Mutating a minibinder against a bacterial PDZ domain-containing protein

The target is a PDZ domain-containing protein from Methylacidiphilum kamchatkense.

Target sequence: MTVTGDLQNVFGGLHVVDLDPTLRSRLSLSPKATGIYLVDVEGGYPAFDLLYPGDVIEEIRRPGSAPIKIHSVAEFLQLINQIPATESVAVFLQRGNNQMFVLLKP

Starting binder sequence: KPSPSKRKIRRIIRKILKLIKSGGDEDDKEEAAKALQALYNAVQKAKKFKGDDVDDLREPIRKVANAVIDFILDDEKKKAKQ

Computed backbone of the complex, before any changes:
């Protein structure tokens, strides 16, 4: 499990893990589904009350950029470490049987 | 047979697309955000309470949601450049 609590941008305070076959099956996802699973969201960070435990983060969207598909926690960390503290980011996720965008603002 | 839920969802999608195509001011951005929220609510209602399978609408929903986010985020990019 990876924790992002040290980040100063909109992605601080996340506890995330890679998808694996067991998790894909439990969530009724395709065996080829991509994304990362959100285990917990710490209070006092921008994502609190916008992202929830159980969300599968599939893409992120930065201002002026194309959507970026997320394939692993390692890839996710690499991308979000480059995001300025002042930048809003949209997250495309699956929550239960629903897919949605959530806008994270500093 | 298209369900009433699917027809409502398609109608909301078309409304959003028309708004984004013609709009550009703060009122239009707020209206687009409200319409996207209504879209998510309609999808959730169709799945949760009606048991409708709206899986064939997944891609249209994703496309229009991306378009709303583009519409909103372009303003933040312009502010950052100033």

All structures and outcomes here were computed, and none was measured.

Round 1 introduced R58N+E76Q, removing two charges from the binder's third helix. The starting design had no reliable position on the target, so neither old residue had known partners. The predicted consequence for complex formation was essentially no difference. The variant was just as hard to place, and the starting design remained the parent sequence, the one on which mutations were built.

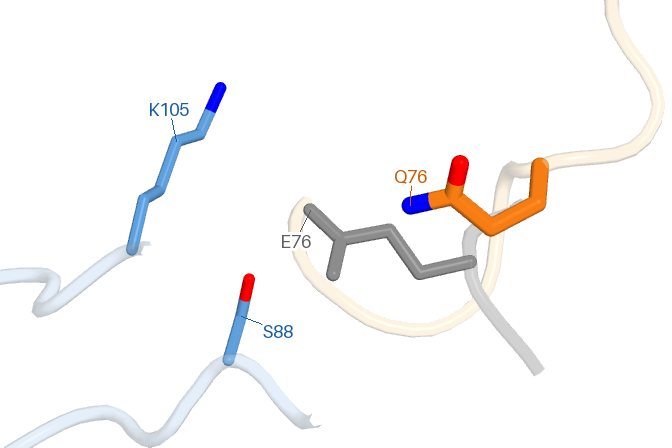
E76Q near target Ser88 and Lys105, with the old side chain gray, the new one orange and target residues blue. Only one of the repeated predictions is pictured each time, with dashes for its possible hydrogen bonds; the description keeps to bonds found in a majority of the models.

Round 2 tried D70K+L73Q on the same helix, where Asp70 and Leu73 likewise had no assignable contacts. The change seemed to hurt predicted binding. Reversing a charge and giving up a hydrophobic side chain produced no dependable complex to explain the decline.

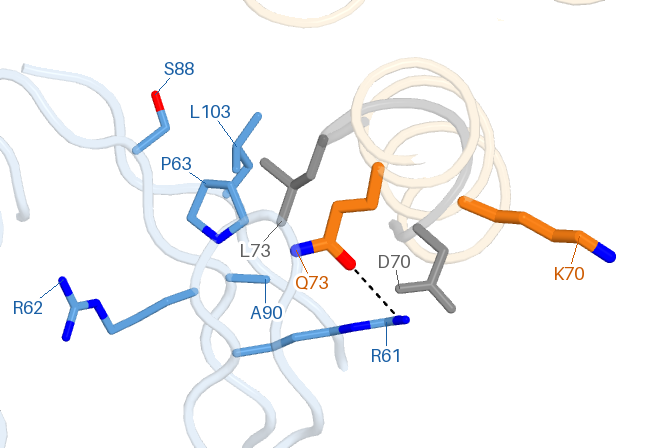
D70K+L73Q with target Arg61, Pro63 and Leu103.

Round 3 tested L73E+E76N, again at residues without established partners. As a result, predicted affinity decreased. The binder still did not settle, although two declines involving a polar residue at 73 suggested that leucine was useful there.

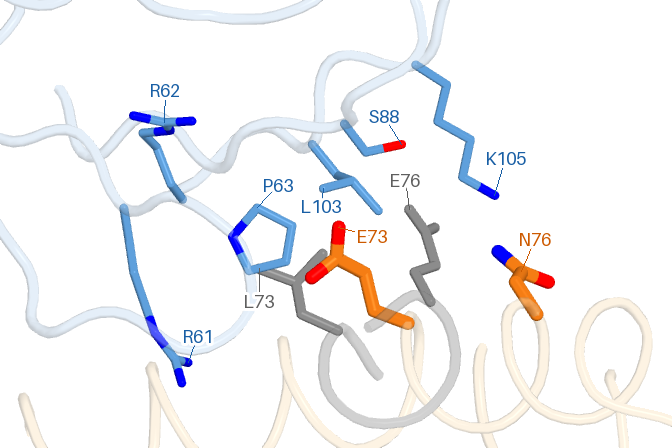
L73E+E76N with target Pro63, Leu103 and Lys105.

Round 4 moved to the second helix with L36M+K47E, where neither Leu36 nor Lys47 had defined contacts. The computed effect on complex formation was a gain, and the variant became the parent sequence. The binder now docked convincingly, with its second and third helices against the target's strands. Met36 rested on target Phe101, while Glu47 had no consistent partner. Flexible methionine may fit well against that ring, but the two mutations were not tested separately.

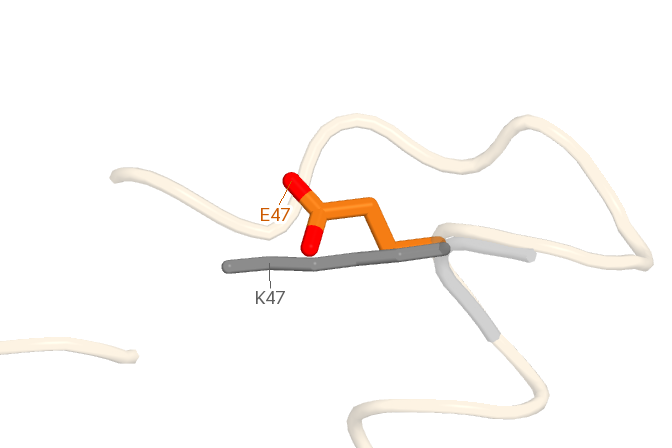
K47E, with the old binder superimposed on the new pose and no target residue near enough to draw.

Round 5 made R62P+I69L in the third helix. Binder Arg62 had formed a salt bridge with target Glu59 and lain against Phe92, while Ile69 touched target Arg61, Ala90, Phe92 and Phe101. The pair appeared to weaken modelled binding. Leu69 kept the same partners, but Pro62 held none. Proline was the likelier cause, since it cannot pair with an acid and tends to disrupt helices.

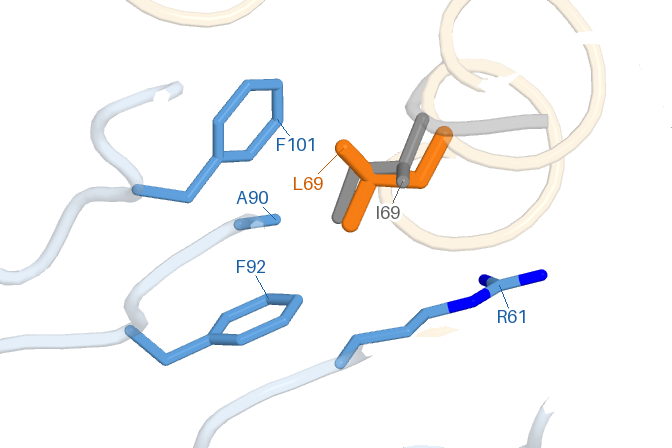
I69L with target Arg61, Ala90, Phe92 and Phe101.

Round 6 combined Y40M+E47R in the second helix. Binder Tyr40 had lain along target Gln99, Met100 and Phe101, and Glu47 had been free. Predicted affinity fell sharply. The binder could no longer be placed reliably, plausibly because methionine lacked the broad ring that had covered this strand.

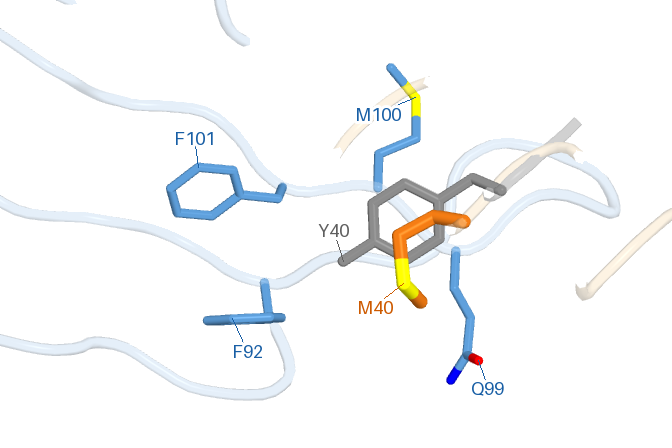
Y40M with target Gln99, Met100 and Phe101.

Round 7 introduced M36L+Y40F+A65G+V68I. All four old residues had touched target Phe101, with Tyr40 also reaching Gln99 and Met100, and Ala65 reaching Phe92. The predicted consequence was a loss. The docking became uncertain, so reshaping this cluster may have spoiled the fit around Phe101, though no single mutation could be blamed.

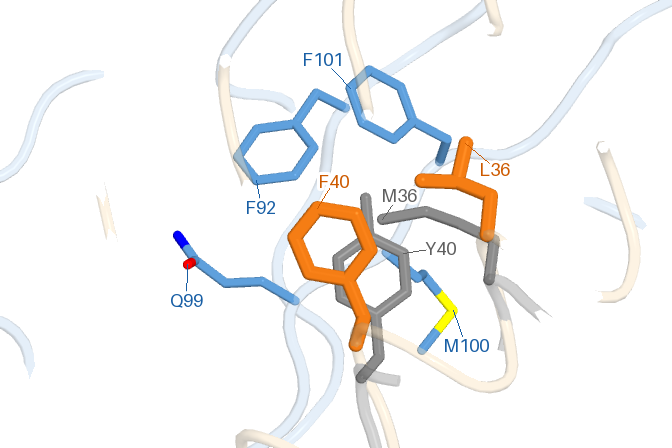
M36L and Y40F with target Phe92, Met100 and Phe101.

Round 8 tried A65F+I69D, at two binder residues that had both contacted target Phe92 and Phe101. The change seemed to hurt modelled binding badly. No trustworthy complex remained. A large ring probably crowded the space at 65, while aspartate would have put a charge against a largely nonpolar surface.

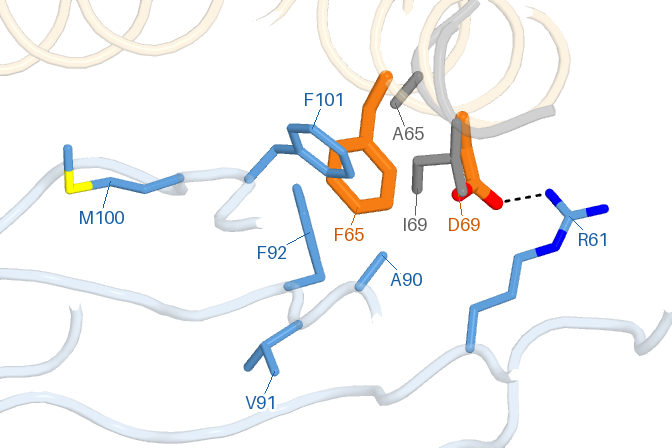
A65F+I69D with target Ala90, Phe92 and Phe101.

Round 9 tested R62Y+I69V+I72V+L73A. Arg62 had paired with target Glu59, Ile69 had sat against the two phenylalanines, Ile72 had grazed Leu103, and Leu73 had met Pro63 and Leu103. Expected affinity dropped steeply. The binder lost its defined position, perhaps because shortening three hydrophobic side chains left too little surface to bury.

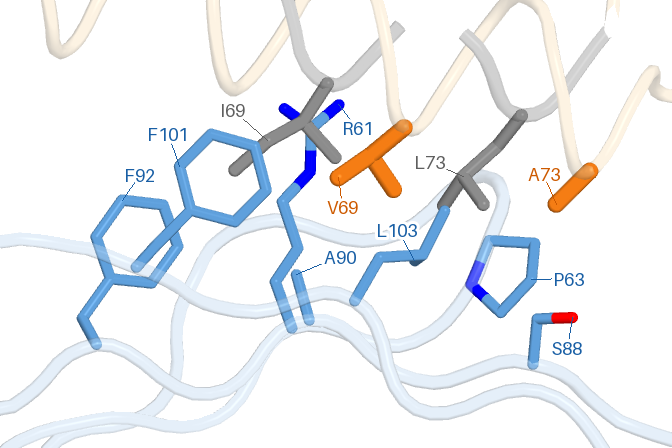
I69V and L73A with target Pro63, Ala90, Phe101 and Leu103.

Round 10 made Q44R+R62Y+D70H+E76R. Gln44 had touched target Asn98 and Glu76 had touched Pro63, while Arg62 and Asp70 had formed salt bridges with target Glu59 and Arg61, respectively. The computed result was a large loss. No reliable arrangement emerged. Giving up both bridges and adding positive charge near an arginine-bearing surface could account for this.

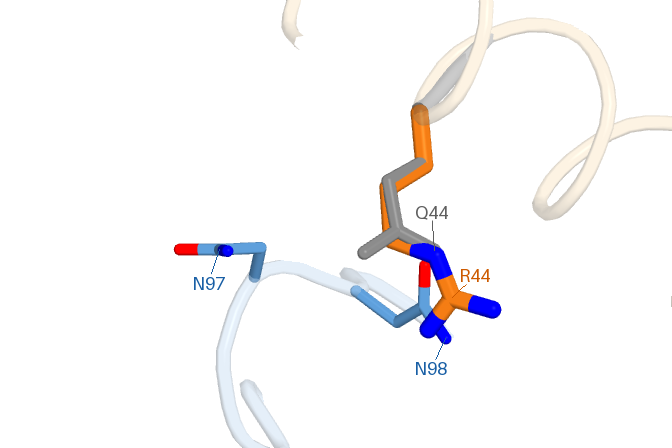
Q44R near target Asn97 and Asn98, with the variant superimposed on the earlier design's pose.

Round 11 changed the second helix with Q37V+K48H, where neither old residue had a lasting target contact. The mutations appeared to impair predicted binding. The new residues made no lasting contact either, but binder Arg62 slipped off target Phe92. The contacts did not reveal how these mutations caused that shift.

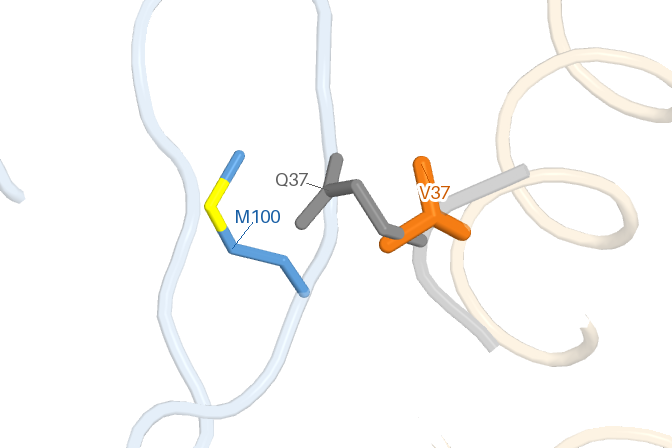
Q37V near target Met100.

Round 12 paired Y40M+R62K. Tyr40 had covered target Gln99 to Phe101, and Arg62 had engaged Glu59 and Phe92. As a result, modelled affinity decreased. The complex again became ill-defined. Lysine preserved the positive charge, so suspicion fell mainly on losing the tyrosine, as in round 6.

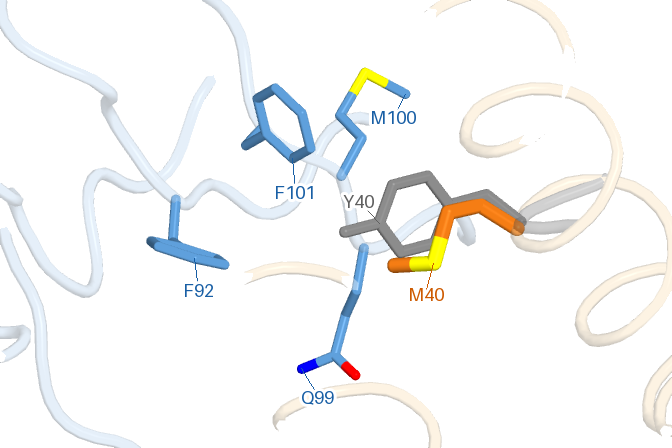
Y40M near target Met100 and Phe101, with the variant overlaid on the earlier design's pose.

Round 13 introduced R62K+A65G+D75S+E76Y along the third helix. Arg62 had engaged target Glu59 and Phe92, Ala65 had touched both phenylalanines, Asp75 had been free, and Glu76 had met Pro63. The predicted consequence was a large gain, and this variant became the parent sequence. Lys62 retained arginine's partners, Gly65 only brushed Phe101, Ser75 hydrogen-bonded to the backbone of target Gly64, and Tyr76 had no regular partner.

Neighbouring binder residues shifted too. Asn66 gained contact with target Phe101 but lost its backbone hydrogen bond with Arg61, while Val68 left Phe101 and Ile69 left Phe92. The helix may have reseated, with glycine making room and serine securing the end, but the credit belonged to the four mutations together.

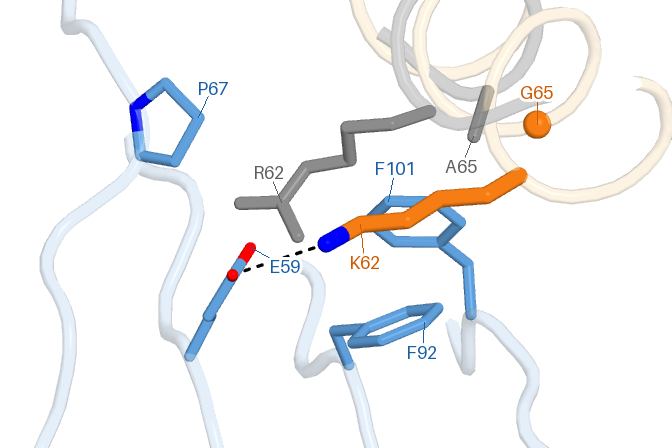
R62K and A65G with target Glu59, Phe92 and Phe101.

Round 14 tried K62R+S75T. Lys62 had bridged to target Glu59 and touched Phe92, and Ser75 had bonded to Gly64. The change seemed to damage predicted binding severely. Arg62 kept Phe92 but missed the salt bridge, and Thr75 lost the hydrogen bond, although binder Leu73 gained contact with target Leu103. Arginine had reached Glu59 in an earlier parent, so even these conservative swaps apparently depended on how the helix sat.

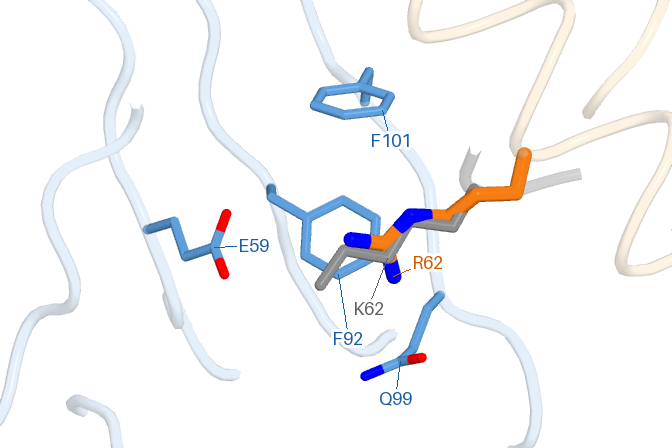
K62R with target Glu59, Phe92 and Phe101.

Round 15 tested R58S+I72F. In this parent, binder Arg58 had hydrogen-bonded to the backbone of target Asn97, and Ile72 had rested on Leu103. Computed affinity decreased greatly. The binder had no dependable placement. Serine was probably too short to reach the loop, and phenylalanine may have been too bulky beside Leu103.

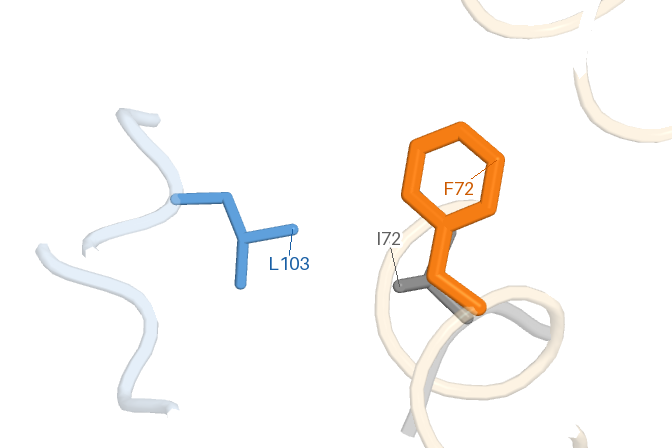
I72F beside target Leu103.

Round 16 combined Y40M+S75V. Tyr40 had lain against target Met100 and Phe101 and hydrogen-bonded to the Phe101 backbone, while Ser75 had bonded to Gly64. The predicted effect was a heavy loss. The docking became unreliable, and neither replacement had a hydroxyl group with which to maintain those bonds.

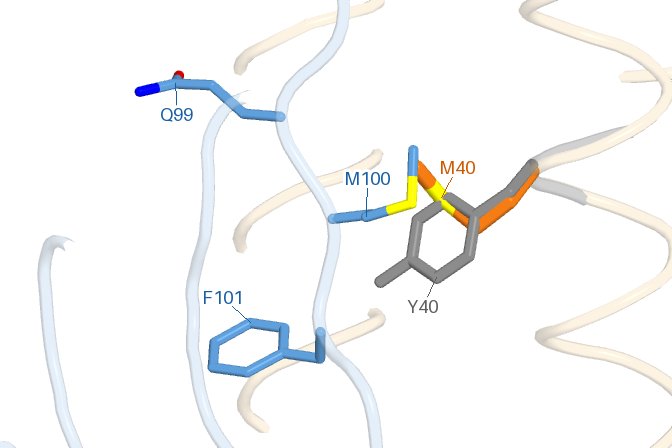
Y40M near target Gln99, Met100 and Phe101, with the variant overlaid on the earlier design's pose.

Round 17 made E47R+K62Y. Glu47 had only skimmed target Asn97 and Asn98, and Lys62 had engaged Glu59 and Phe92. The change seemed to help modelled binding, and the variant became the parent sequence. Arg47 hydrogen-bonded to Asn98 and the backbone of Asn97. Tyr62 hydrogen-bonded to Glu59 and lay against it, Phe92 and Phe101. Binder Gln44 also gained contact with Asn98, while Arg58 released Asn97.

Arginine's long reach and hydrogen-bond donors likely suited the asparagines, and tyrosine could serve both an acid and an aromatic patch. Both residues had appeared in poorer variants in rounds 6, 9 and 10, so their value presumably depended on the accompanying mutations.

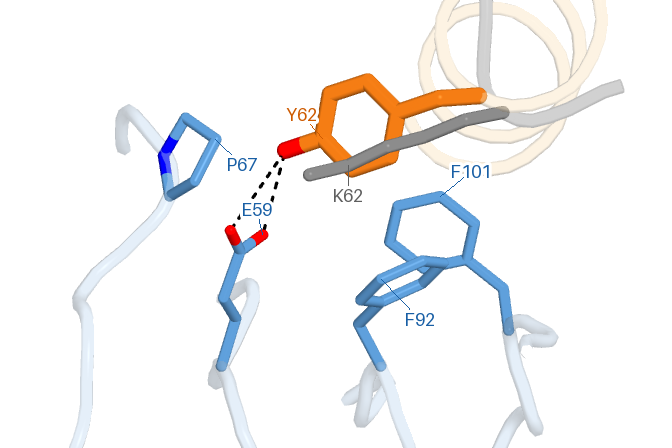
K62Y with target Glu59, Phe92 and Phe101.

Round 18 introduced Y62K+N66D. Tyr62 had contacted target Glu59 and both phenylalanines, while Asn66 had hydrogen-bonded to Arg61 and touched Phe101. Predicted affinity roughly held, and the parent sequence was retained. Lys62 formed a salt bridge with Glu59 and kept both rings. Asp66 bridged to Arg61 and stayed on Phe101, but sat near the like-charged Glu59, and binder Ile72 lost target Leu103. The attractions and penalties may have cancelled.

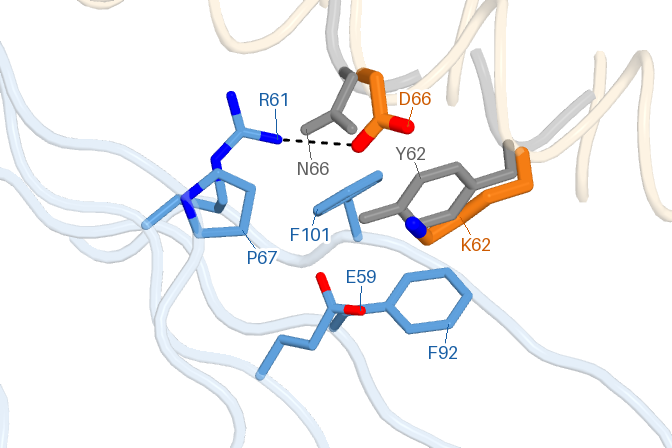
Y62K+N66D with target Glu59, Arg61, Phe92 and Phe101.

The best design was the round 17 variant, predicted to bind far better than the start and with a confidently modelled interface. Relative to the starting sequence, it carried L36M+K47R+R62Y+A65G+D75S+E76Y.

Final binder sequence: KPSPSKRKIRRIIRKILKLIKSGGDEDDKEEAAKAMQALYNAVQKARKFKGDDVDDLREPIYKVGNAVIDFILDSYKKKAKQ

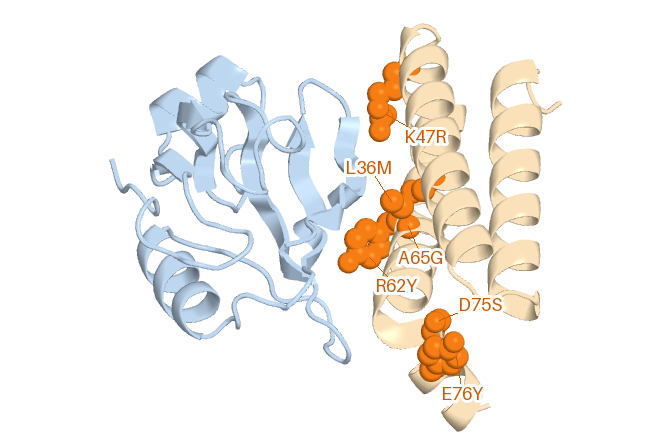
The final complex, with the target pale blue, the binder pale orange and side chains that differ from the start shown as orange spheres.

The predictions favored a binder that covered the target's hydrophobic strand surface, centred on Phe101. Binder Met36, Tyr40, Tyr62, Asn66 and Ile69 surrounded that ring, and Ile72 and Leu73 extended the nonpolar contact to target Leu103 and Pro63. Position 40 appeared to need tyrosine, offering both a ring and a hydrogen bond to the backbone. Position 62 suited tyrosine or lysine, either able to engage Glu59 while lying against Phe92. Position 65 did best small, and 69, 72 and 73 as sizeable aliphatic residues.

Around the rim, the models favored polar partners: binder Gln44 and Arg47 at the target's Asn97 and Asn98, Asn66 and the acidic Asp70 at Arg61, and a hydrogen bond to the Gly64 backbone, made by Ser75 earlier and by Asp74 in the final complex. They disfavored variants that replaced Tyr40, put proline at 62, added bulk at 65 or 72, shortened the hydrophobic residues or made them polar, removed the acid at 70, or placed a branched residue at 75. Because every mutation arrived with others, these preferences remained inferences from combinations.